# Tuning a minibinder against a Chloroflexota protein

The target is a lysidine-tRNA(Ile) synthetase C-terminal domain-containing protein from Chloroflexota, possibly just one domain of it.

Target sequence: MPQLAKGGKWVFGWTVVGPDGVAPIPPAAFDEYGFQPGEPVIFLRGSKRSGGAGVARRETLNWCRVPLFKRAFGESVIDKNRRVIFPPRAGFREGERLLVVRGSGWALGFVQRGPIYEEALRHPELEVFSA

Starting binder, 78 residues: SLSAASQKLIAGILHDFRELLMSEYADDPEVLKEFMEQVGKEAKLSKAETQYYLDKLDANGGDQKSVEEFLEFVIRSQ

The target site combines a basic stretch (Arg65, Val66, Pro67, Leu68, Lys70, Arg71) with Lys9, the segment from Leu44 to Ser47, and a loop from Gly103 to Trp106. The binder meets it with helices 1 and 2 and the loop between them.

All structures and binding effects here are computed, not measured. Each variant makes replacements in the reference, the best binder so far, and is compared with it.

## 1. Four interface positions

Asp16→Gly/Glu19→Asn/Glu34→Ser/Gln38→Pro reduces predicted binding. In the reference, Asp16 forms a salt bridge with target Arg65, Glu34 does so with target Lys70 and Arg71, and Glu19 hydrogen-bonds to the backbone of target Gly105. Gln38 rests against Arg65.

The variant has no reliable placement. Removing three acids from a basic site is a plausible cause, as is putting glycine and proline into helices.

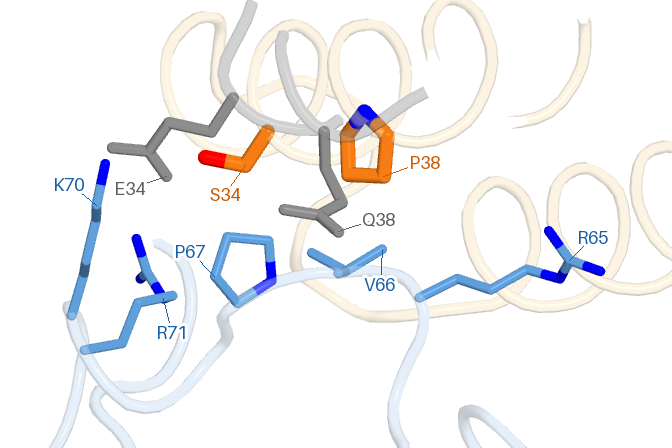
Glu34→Ser and Gln38→Pro near target Arg65, Lys70 and Arg71, with old side chains gray, new ones orange and target residues blue. Only one of the repeated predictions is pictured each time, with dashes for its possible hydrogen bonds; the text follows the consensus of the predictions, so the two can differ.

## 2. The N-terminus and both ends of the loop

Leu2→Lys/Met22→Lys/Glu24→Asp/Val31→Ala greatly improves predicted binding. Met22, at the end of helix 1, only grazed the target. Lys22 lies against target Ser104 and hydrogen-bonds through its backbone to target Lys9. Asp24 trades a hydrogen bond to target Ser47 for packing against Gly46 and Ser47, while Ala31 largely withdraws from target Arg71. Position 2 stays out of contact.

Binder Ser23 also gains target Trp106, though Tyr25 loses packing with target Leu68, and Glu34 with target Lys70. The loop may sit better overall, but no single replacement can be credited. All four enter the reference.

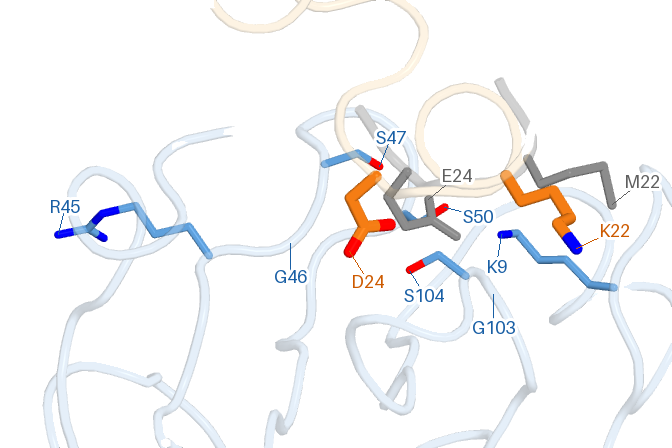
Glu24→Asp and Met22→Lys with target Lys9, Gly46, Ser47 and Ser104.

## 3. Positions 20, 22 and 34

The calculation strongly disfavors Leu20→Val/Lys22→Glu/Glu34→Asp and finds no dependable pose. Leu20 packed against target Val66 and Trp106, and valine is shorter and less suited to a helix. Asp34 keeps its charge but has less reach toward target Lys70 and Arg71. Glu22 reverses the charge beside target Ser104. Any of these could contribute.

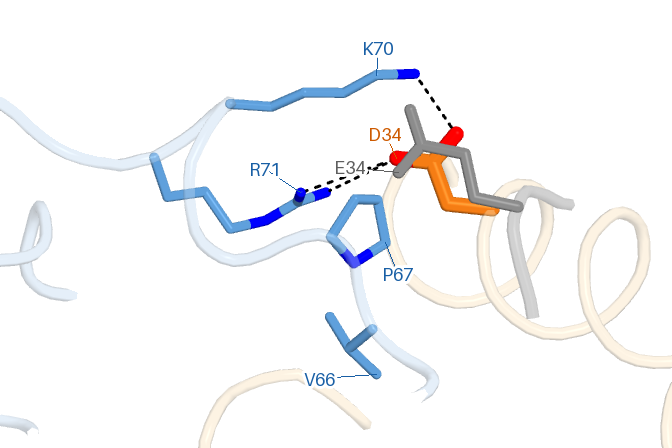
Glu34→Asp beside target Pro67, Lys70 and Arg71.

## 4. Three acids and a leucine

Asp16→Asn/Glu19→Asp/Leu20→Pro/Glu34→Met is predicted to weaken binding sharply, leaving the docking uncertain. Neutral Asn16 and Met34 cannot form the salt bridges to target Arg65, Lys70 and Arg71. Proline, which lacks a backbone NH, probably also distorts helix 1 where Leu20 met target Trp106.

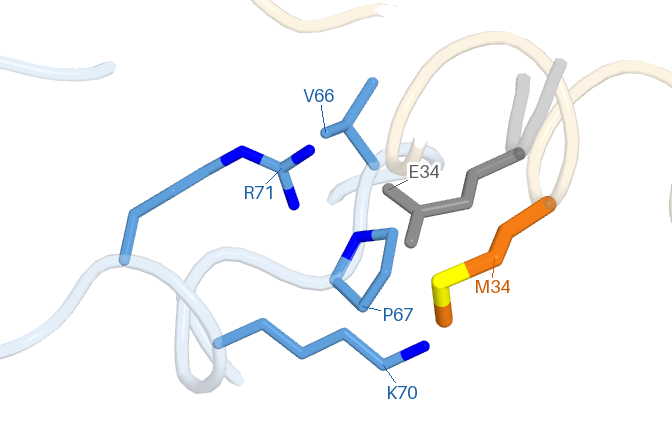
Glu34→Met, laid onto the reference pose, near target Lys70 and Arg71.

## 5. Position 19 and the interface rim

With Leu9→Ile/Ile13→Leu/Glu19→Pro/Glu30→Gln, the binder is far less likely to bind, by the model, and has no clear pose. Leu9 and Ile13 only brushed target Arg65, as Glu30 did target Arg71. Pro19 is the likeliest cause, since it removes the side chain that bonded to target Gly105 and interrupts a helix.

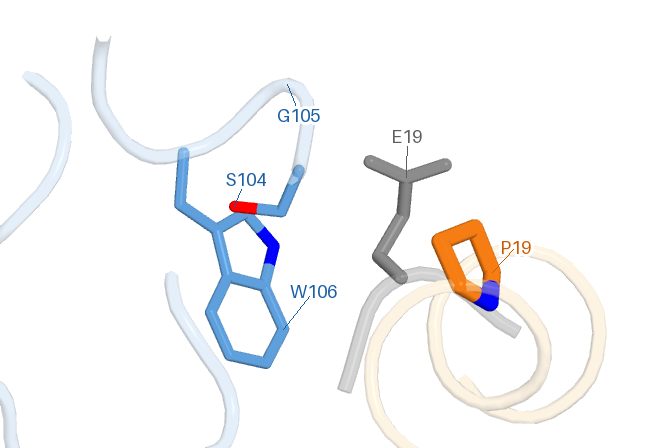
Glu19→Pro, overlaid on the reference pose, beside target Gly105 and Trp106.

## 6. Positions 20, 30 and 34

Leu20→Met/Glu30→Arg/Glu34→Asp is expected to hurt considerably, and no convincing complex emerges. Methionine keeps a hydrophobic side chain for target Val66 and Trp106, though a more flexible one. Arg30 brings positive charge near target Arg71 just as the acid at 34 is shortened, which may spoil the electrostatic match.

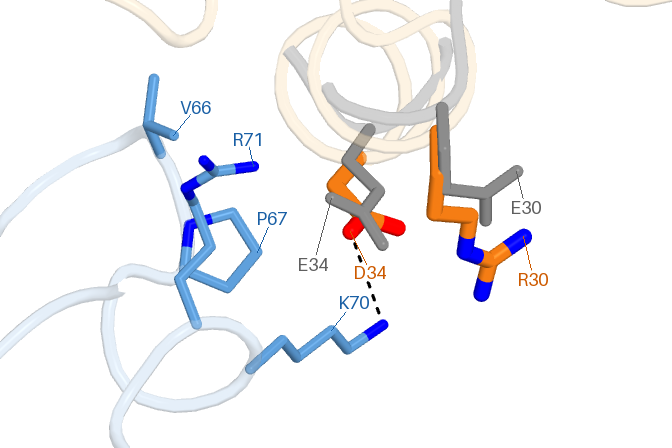
Glu34→Asp and Glu30→Arg near target Lys70 and Arg71.

## 7. Two positions on each helix

Predicted binding falls steeply with Asp16→Pro/Glu19→Phe/Ala31→Phe/Glu42→Arg. Asp16 and Glu42 both paired with target Arg65, which would now face a proline and a like charge. Phe19 cannot reproduce the side-chain bond to target Gly105, and Phe31 adds bulk near target Arg71. The model cannot place this variant with confidence, so these explanations are tentative.

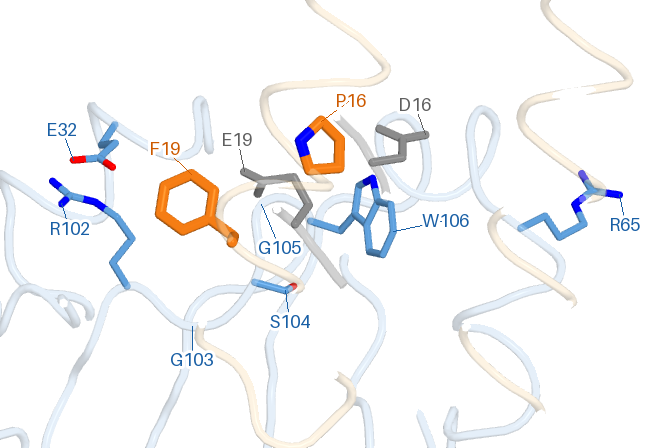
Glu19→Phe and Asp16→Pro with target Arg65, Gly105 and Trp106.

## 8. Helix 1 and position 24

Ile13→Val/Glu19→Asp/Asp24→Leu is heavily disfavored by the calculation, with its pose unresolved. Ile13 had little contact to lose. Asp19 may be too short to reach the backbone of target Gly105, and Leu24 offers a greasy side chain to the small, polar turn at target Gly46 and Ser47.

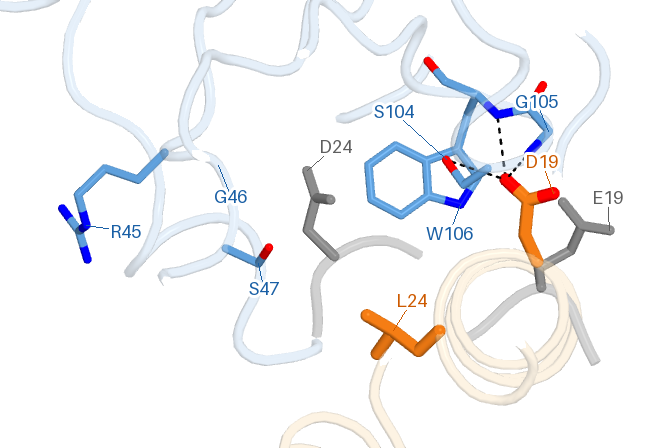
Glu19→Asp and Asp24→Leu with target Gly46, Ser47, Gly105 and Trp106.

## 9. Positions 22, 24 and 34

Lys22→Phe/Asp24→Glu/Glu34→Lys leaves predicted binding much reduced and the placement unreliable. Lys34 would face target Lys70 and Arg71, turning attraction into likely repulsion. Phe22 puts a rigid ring where lysine lay against target Ser104, and Glu24 restores the starting residue.

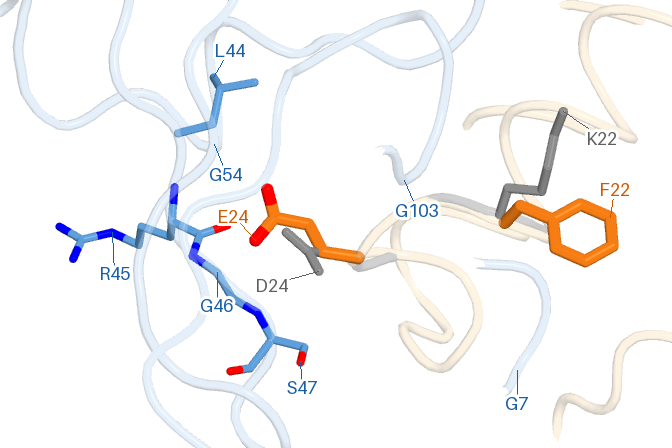
Lys22→Phe and Asp24→Glu, laid onto the reference pose, near target Gly46, Ser47 and Gly103.

## 10. Positions 8, 22 and 31

The model rates Lys8→Leu/Lys22→Asn/Ala31→Val much less likely to bind. Position 8 remains out of contact. Asn22 only skims target Gly103 and Ser104, and the bond to target Lys9 disappears. Binder Ser23 leaves target Trp106, and Asp24 leaves target Gly46.

There are gains too: Val31 packs against target Arg71, Asp24 forms a salt bridge with target Lys9, and Tyr25 and Glu34 recover their earlier packing. These do not compensate, which suggests that the fit around binder positions 22 to 24 matters more.

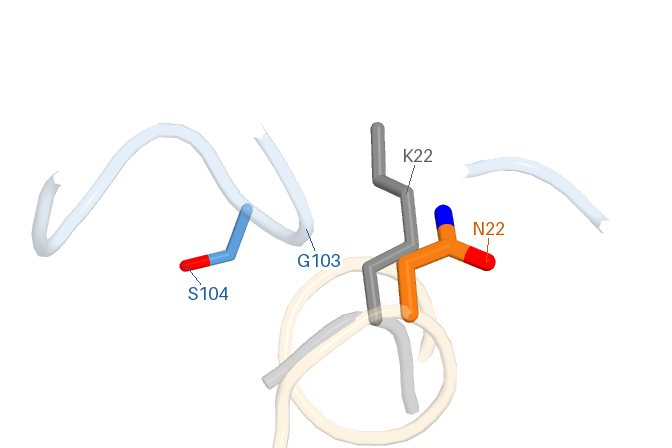
Lys22→Asn beside target Gly103 and Ser104.

## 11. Helices 1 and 3

Lys8→Glu/Leu21→Arg/Lys22→Met/Asp58→Glu is expected to hurt badly and yields no trustworthy pose. Only Lys22 had steady contacts, with target Lys9 and Ser104, and it reverts to the starting methionine. That may explain the loss, although Arg21 could also disturb the binder's own packing.

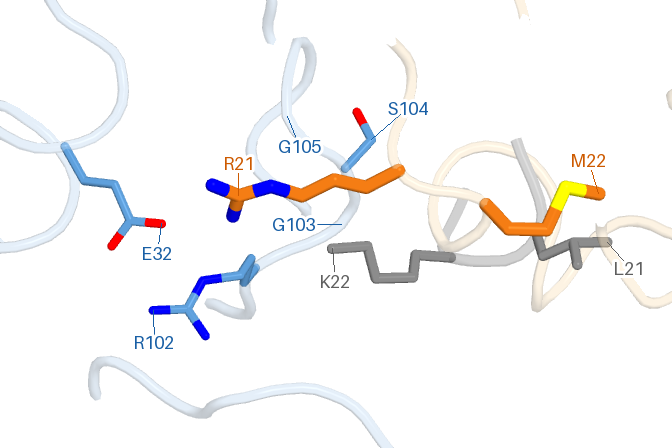
Lys22→Met and Leu21→Arg near target Arg102, Gly103 and Ser104.

## 12. The loop and helices 2 and 3

Asp27→Glu/Leu32→Lys/Lys56→Leu is predicted to strengthen binding. None of these positions holds a steady target contact before or after, and the only interface change is that binder Leu20 loses target Val66. The contacts do not explain the gain, which might arise within the binder's fold. This variant becomes the reference.

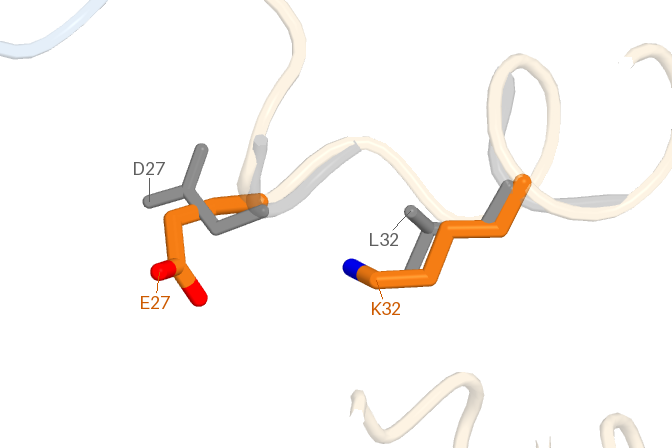
Asp27→Glu and Leu32→Lys, with no target residue close enough to draw.

## 13. The start of helix 2

Glu30→Trp/Ala31→Val/Glu34→Asp reduces predicted binding substantially. Trp30 packs against target Arg71, which Glu30 hardly reached, while Val31 only brushes target Val66. The shorter Asp34 keeps the salt bridge to target Lys70 but loses the one to Arg71.

Binder Ile13 and Asp16 gain packing, yet Lys22, Ser23 and Asp24 lose target Ser104, Trp106 and Gly46, respectively. Variant 10 also carries Val31 and loosens this region, so bulk at 31 may shift the binder, though neither variant isolates it.

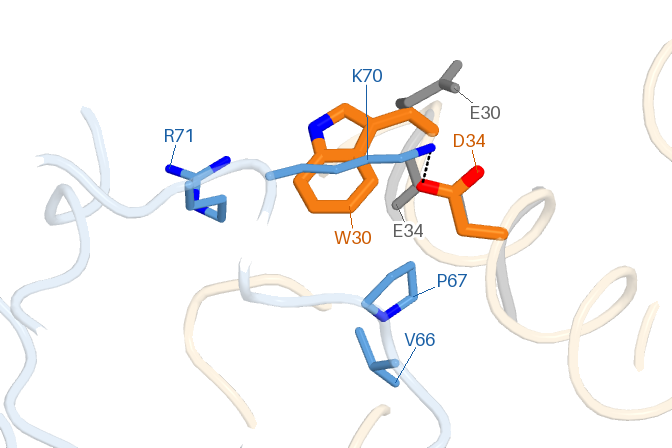
Glu34→Asp and Glu30→Trp beside target Pro67, Lys70 and Arg71.

## 14. Positions 25, 38 and 42

The calculation comes out strongly against Tyr25→Lys/Gln38→Thr/Glu42→Asp, without settling on a pose. Tyr25 hydrogen-bonded to the backbone of target Arg45 and packed against target Leu68 and Arg71. Lysine gives up that ring and adds positive charge to a basic patch. Thr38 and Asp42 may both fall short of target Arg65.

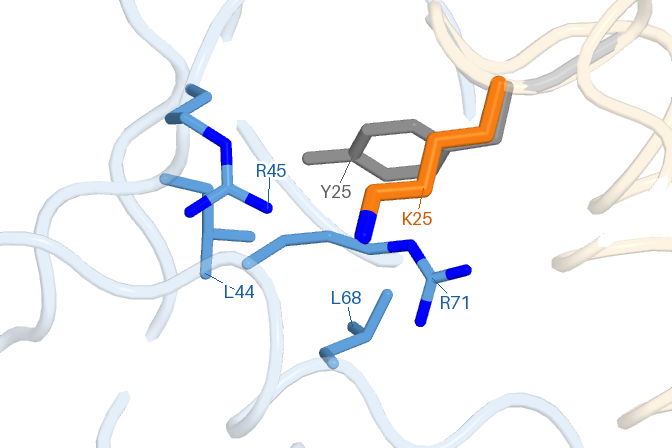
Tyr25→Lys, overlaid on the reference pose, among target Leu44, Arg45, Leu68 and Arg71.

## 15. Helix 1 and the loop

Gly12→Ile/Asp16→Thr/Tyr25→Leu/Asp28→Pro is predicted to weaken binding greatly, and its docking is doubtful. The salt bridges from Asp16 to target Arg65 and from Asp28 to target Arg71 are no longer possible. Leu25 has no hydroxyl to offer target Arg45, and Ile12 may crowd the spot where the glycine backbone bonded to target Arg65.

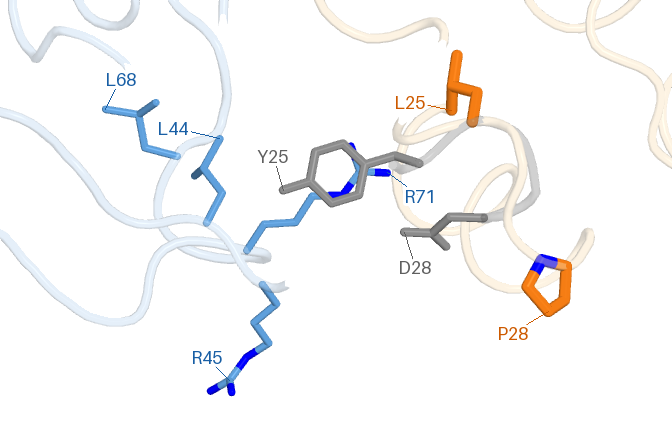
Tyr25→Leu and Asp28→Pro with target Arg45, Leu68 and Arg71.

## 16. One face of helix 1

Gly12→Ala/Glu19→Gln/Leu20→Arg is far less likely to bind, by the model, which offers no firm placement. Even a methyl group at 12 might obstruct the approach of target Arg65. Gln19 keeps its length but loses its charge, and Arg20 puts a charge where leucine met the ring of target Trp106.

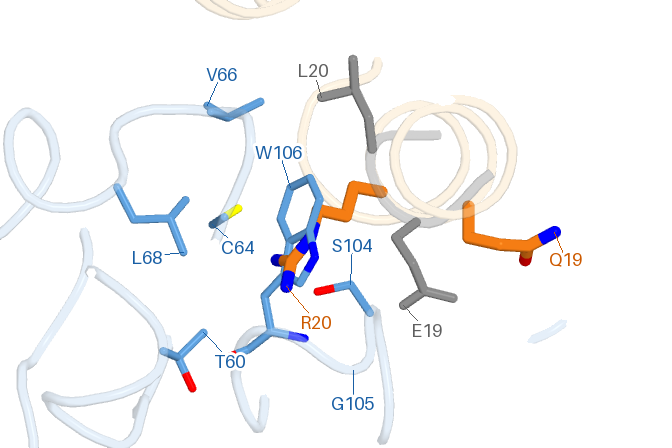
Glu19→Gln and Leu20→Arg, laid onto the reference pose, near target Val66, Gly105 and Trp106.

## 17. Positions 25, 31 and 42

Tyr25→Phe/Ala31→Asp/Glu42→Arg lowers predicted binding by a wide margin. The pose shifts, and Phe25, lacking the hydroxyl, loses the bond to target Arg45. It now packs against target Leu44, Leu68, Ser104 and Ala107, and its backbone bonds to target Arg71. Asp31 gains a salt bridge with Arg71, while Arg42 swaps the salt bridge with target Arg65 for a bond to its backbone.

Despite new packing elsewhere, binder Glu19, Lys22 and Ser23 lose target Gly105, Ser104 and Trp106, respectively. The new contacts seem a poor exchange for that grip.

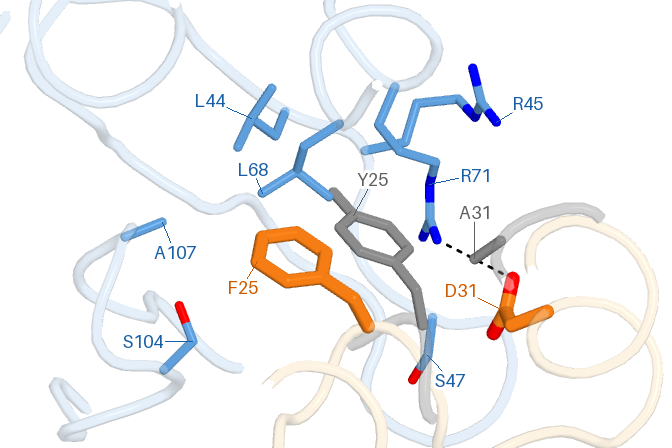
Tyr25→Phe and Ala31→Asp with target Leu44, Arg45, Leu68 and Arg71.

## The best design

Variant 12 is the best overall, with a confidently modelled interface and much better predicted binding than the start. It carries Leu2→Lys/Met22→Lys/Glu24→Asp/Asp27→Glu/Val31→Ala/Leu32→Lys/Lys56→Leu.

Final binder: SKSAASQKLIAGILHDFRELLKSDYAEDPEAKKEFMEQVGKEAKLSKAETQYYLDLLDANGGDQKSVEEFLEFVIRSQ

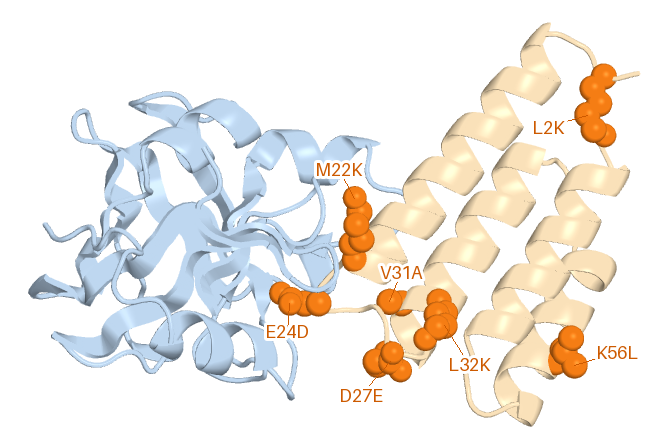
The final complex, with the target pale blue, the binder pale orange and side chains that differ from the start as orange spheres.

## What this target wants

Every variant changes several residues, so these preferences are inferences. The predictions favor acids facing the target's basic stretch: binder Asp16 and Glu42 for Arg65, Asp28 for Arg71, and the longer reach of Glu34 for both Lys70 and Arg71. Binder Gly12 leaves room for Arg65, while Phe35 and Gln38 pack against it.

They also favor a close fit to the target's Ser104–Trp106 loop, using binder Glu19 as a hydrogen-bond acceptor, Leu20 as a hydrophobic partner, and Lys22 and Ser23 for packing. The best design keeps a short Asp24 against target Gly46 and Ser47, both the ring and hydroxyl of Tyr25, and a small Ala31.

The calculations disfavor variants that put proline in the contacting helices, shorten or neutralize the interface acids, or aim positive charge at target Arg65, Lys70 or Arg71. Extra contacts near Arg71 are not expected to help if they cost the hold on Ser104 and Trp106.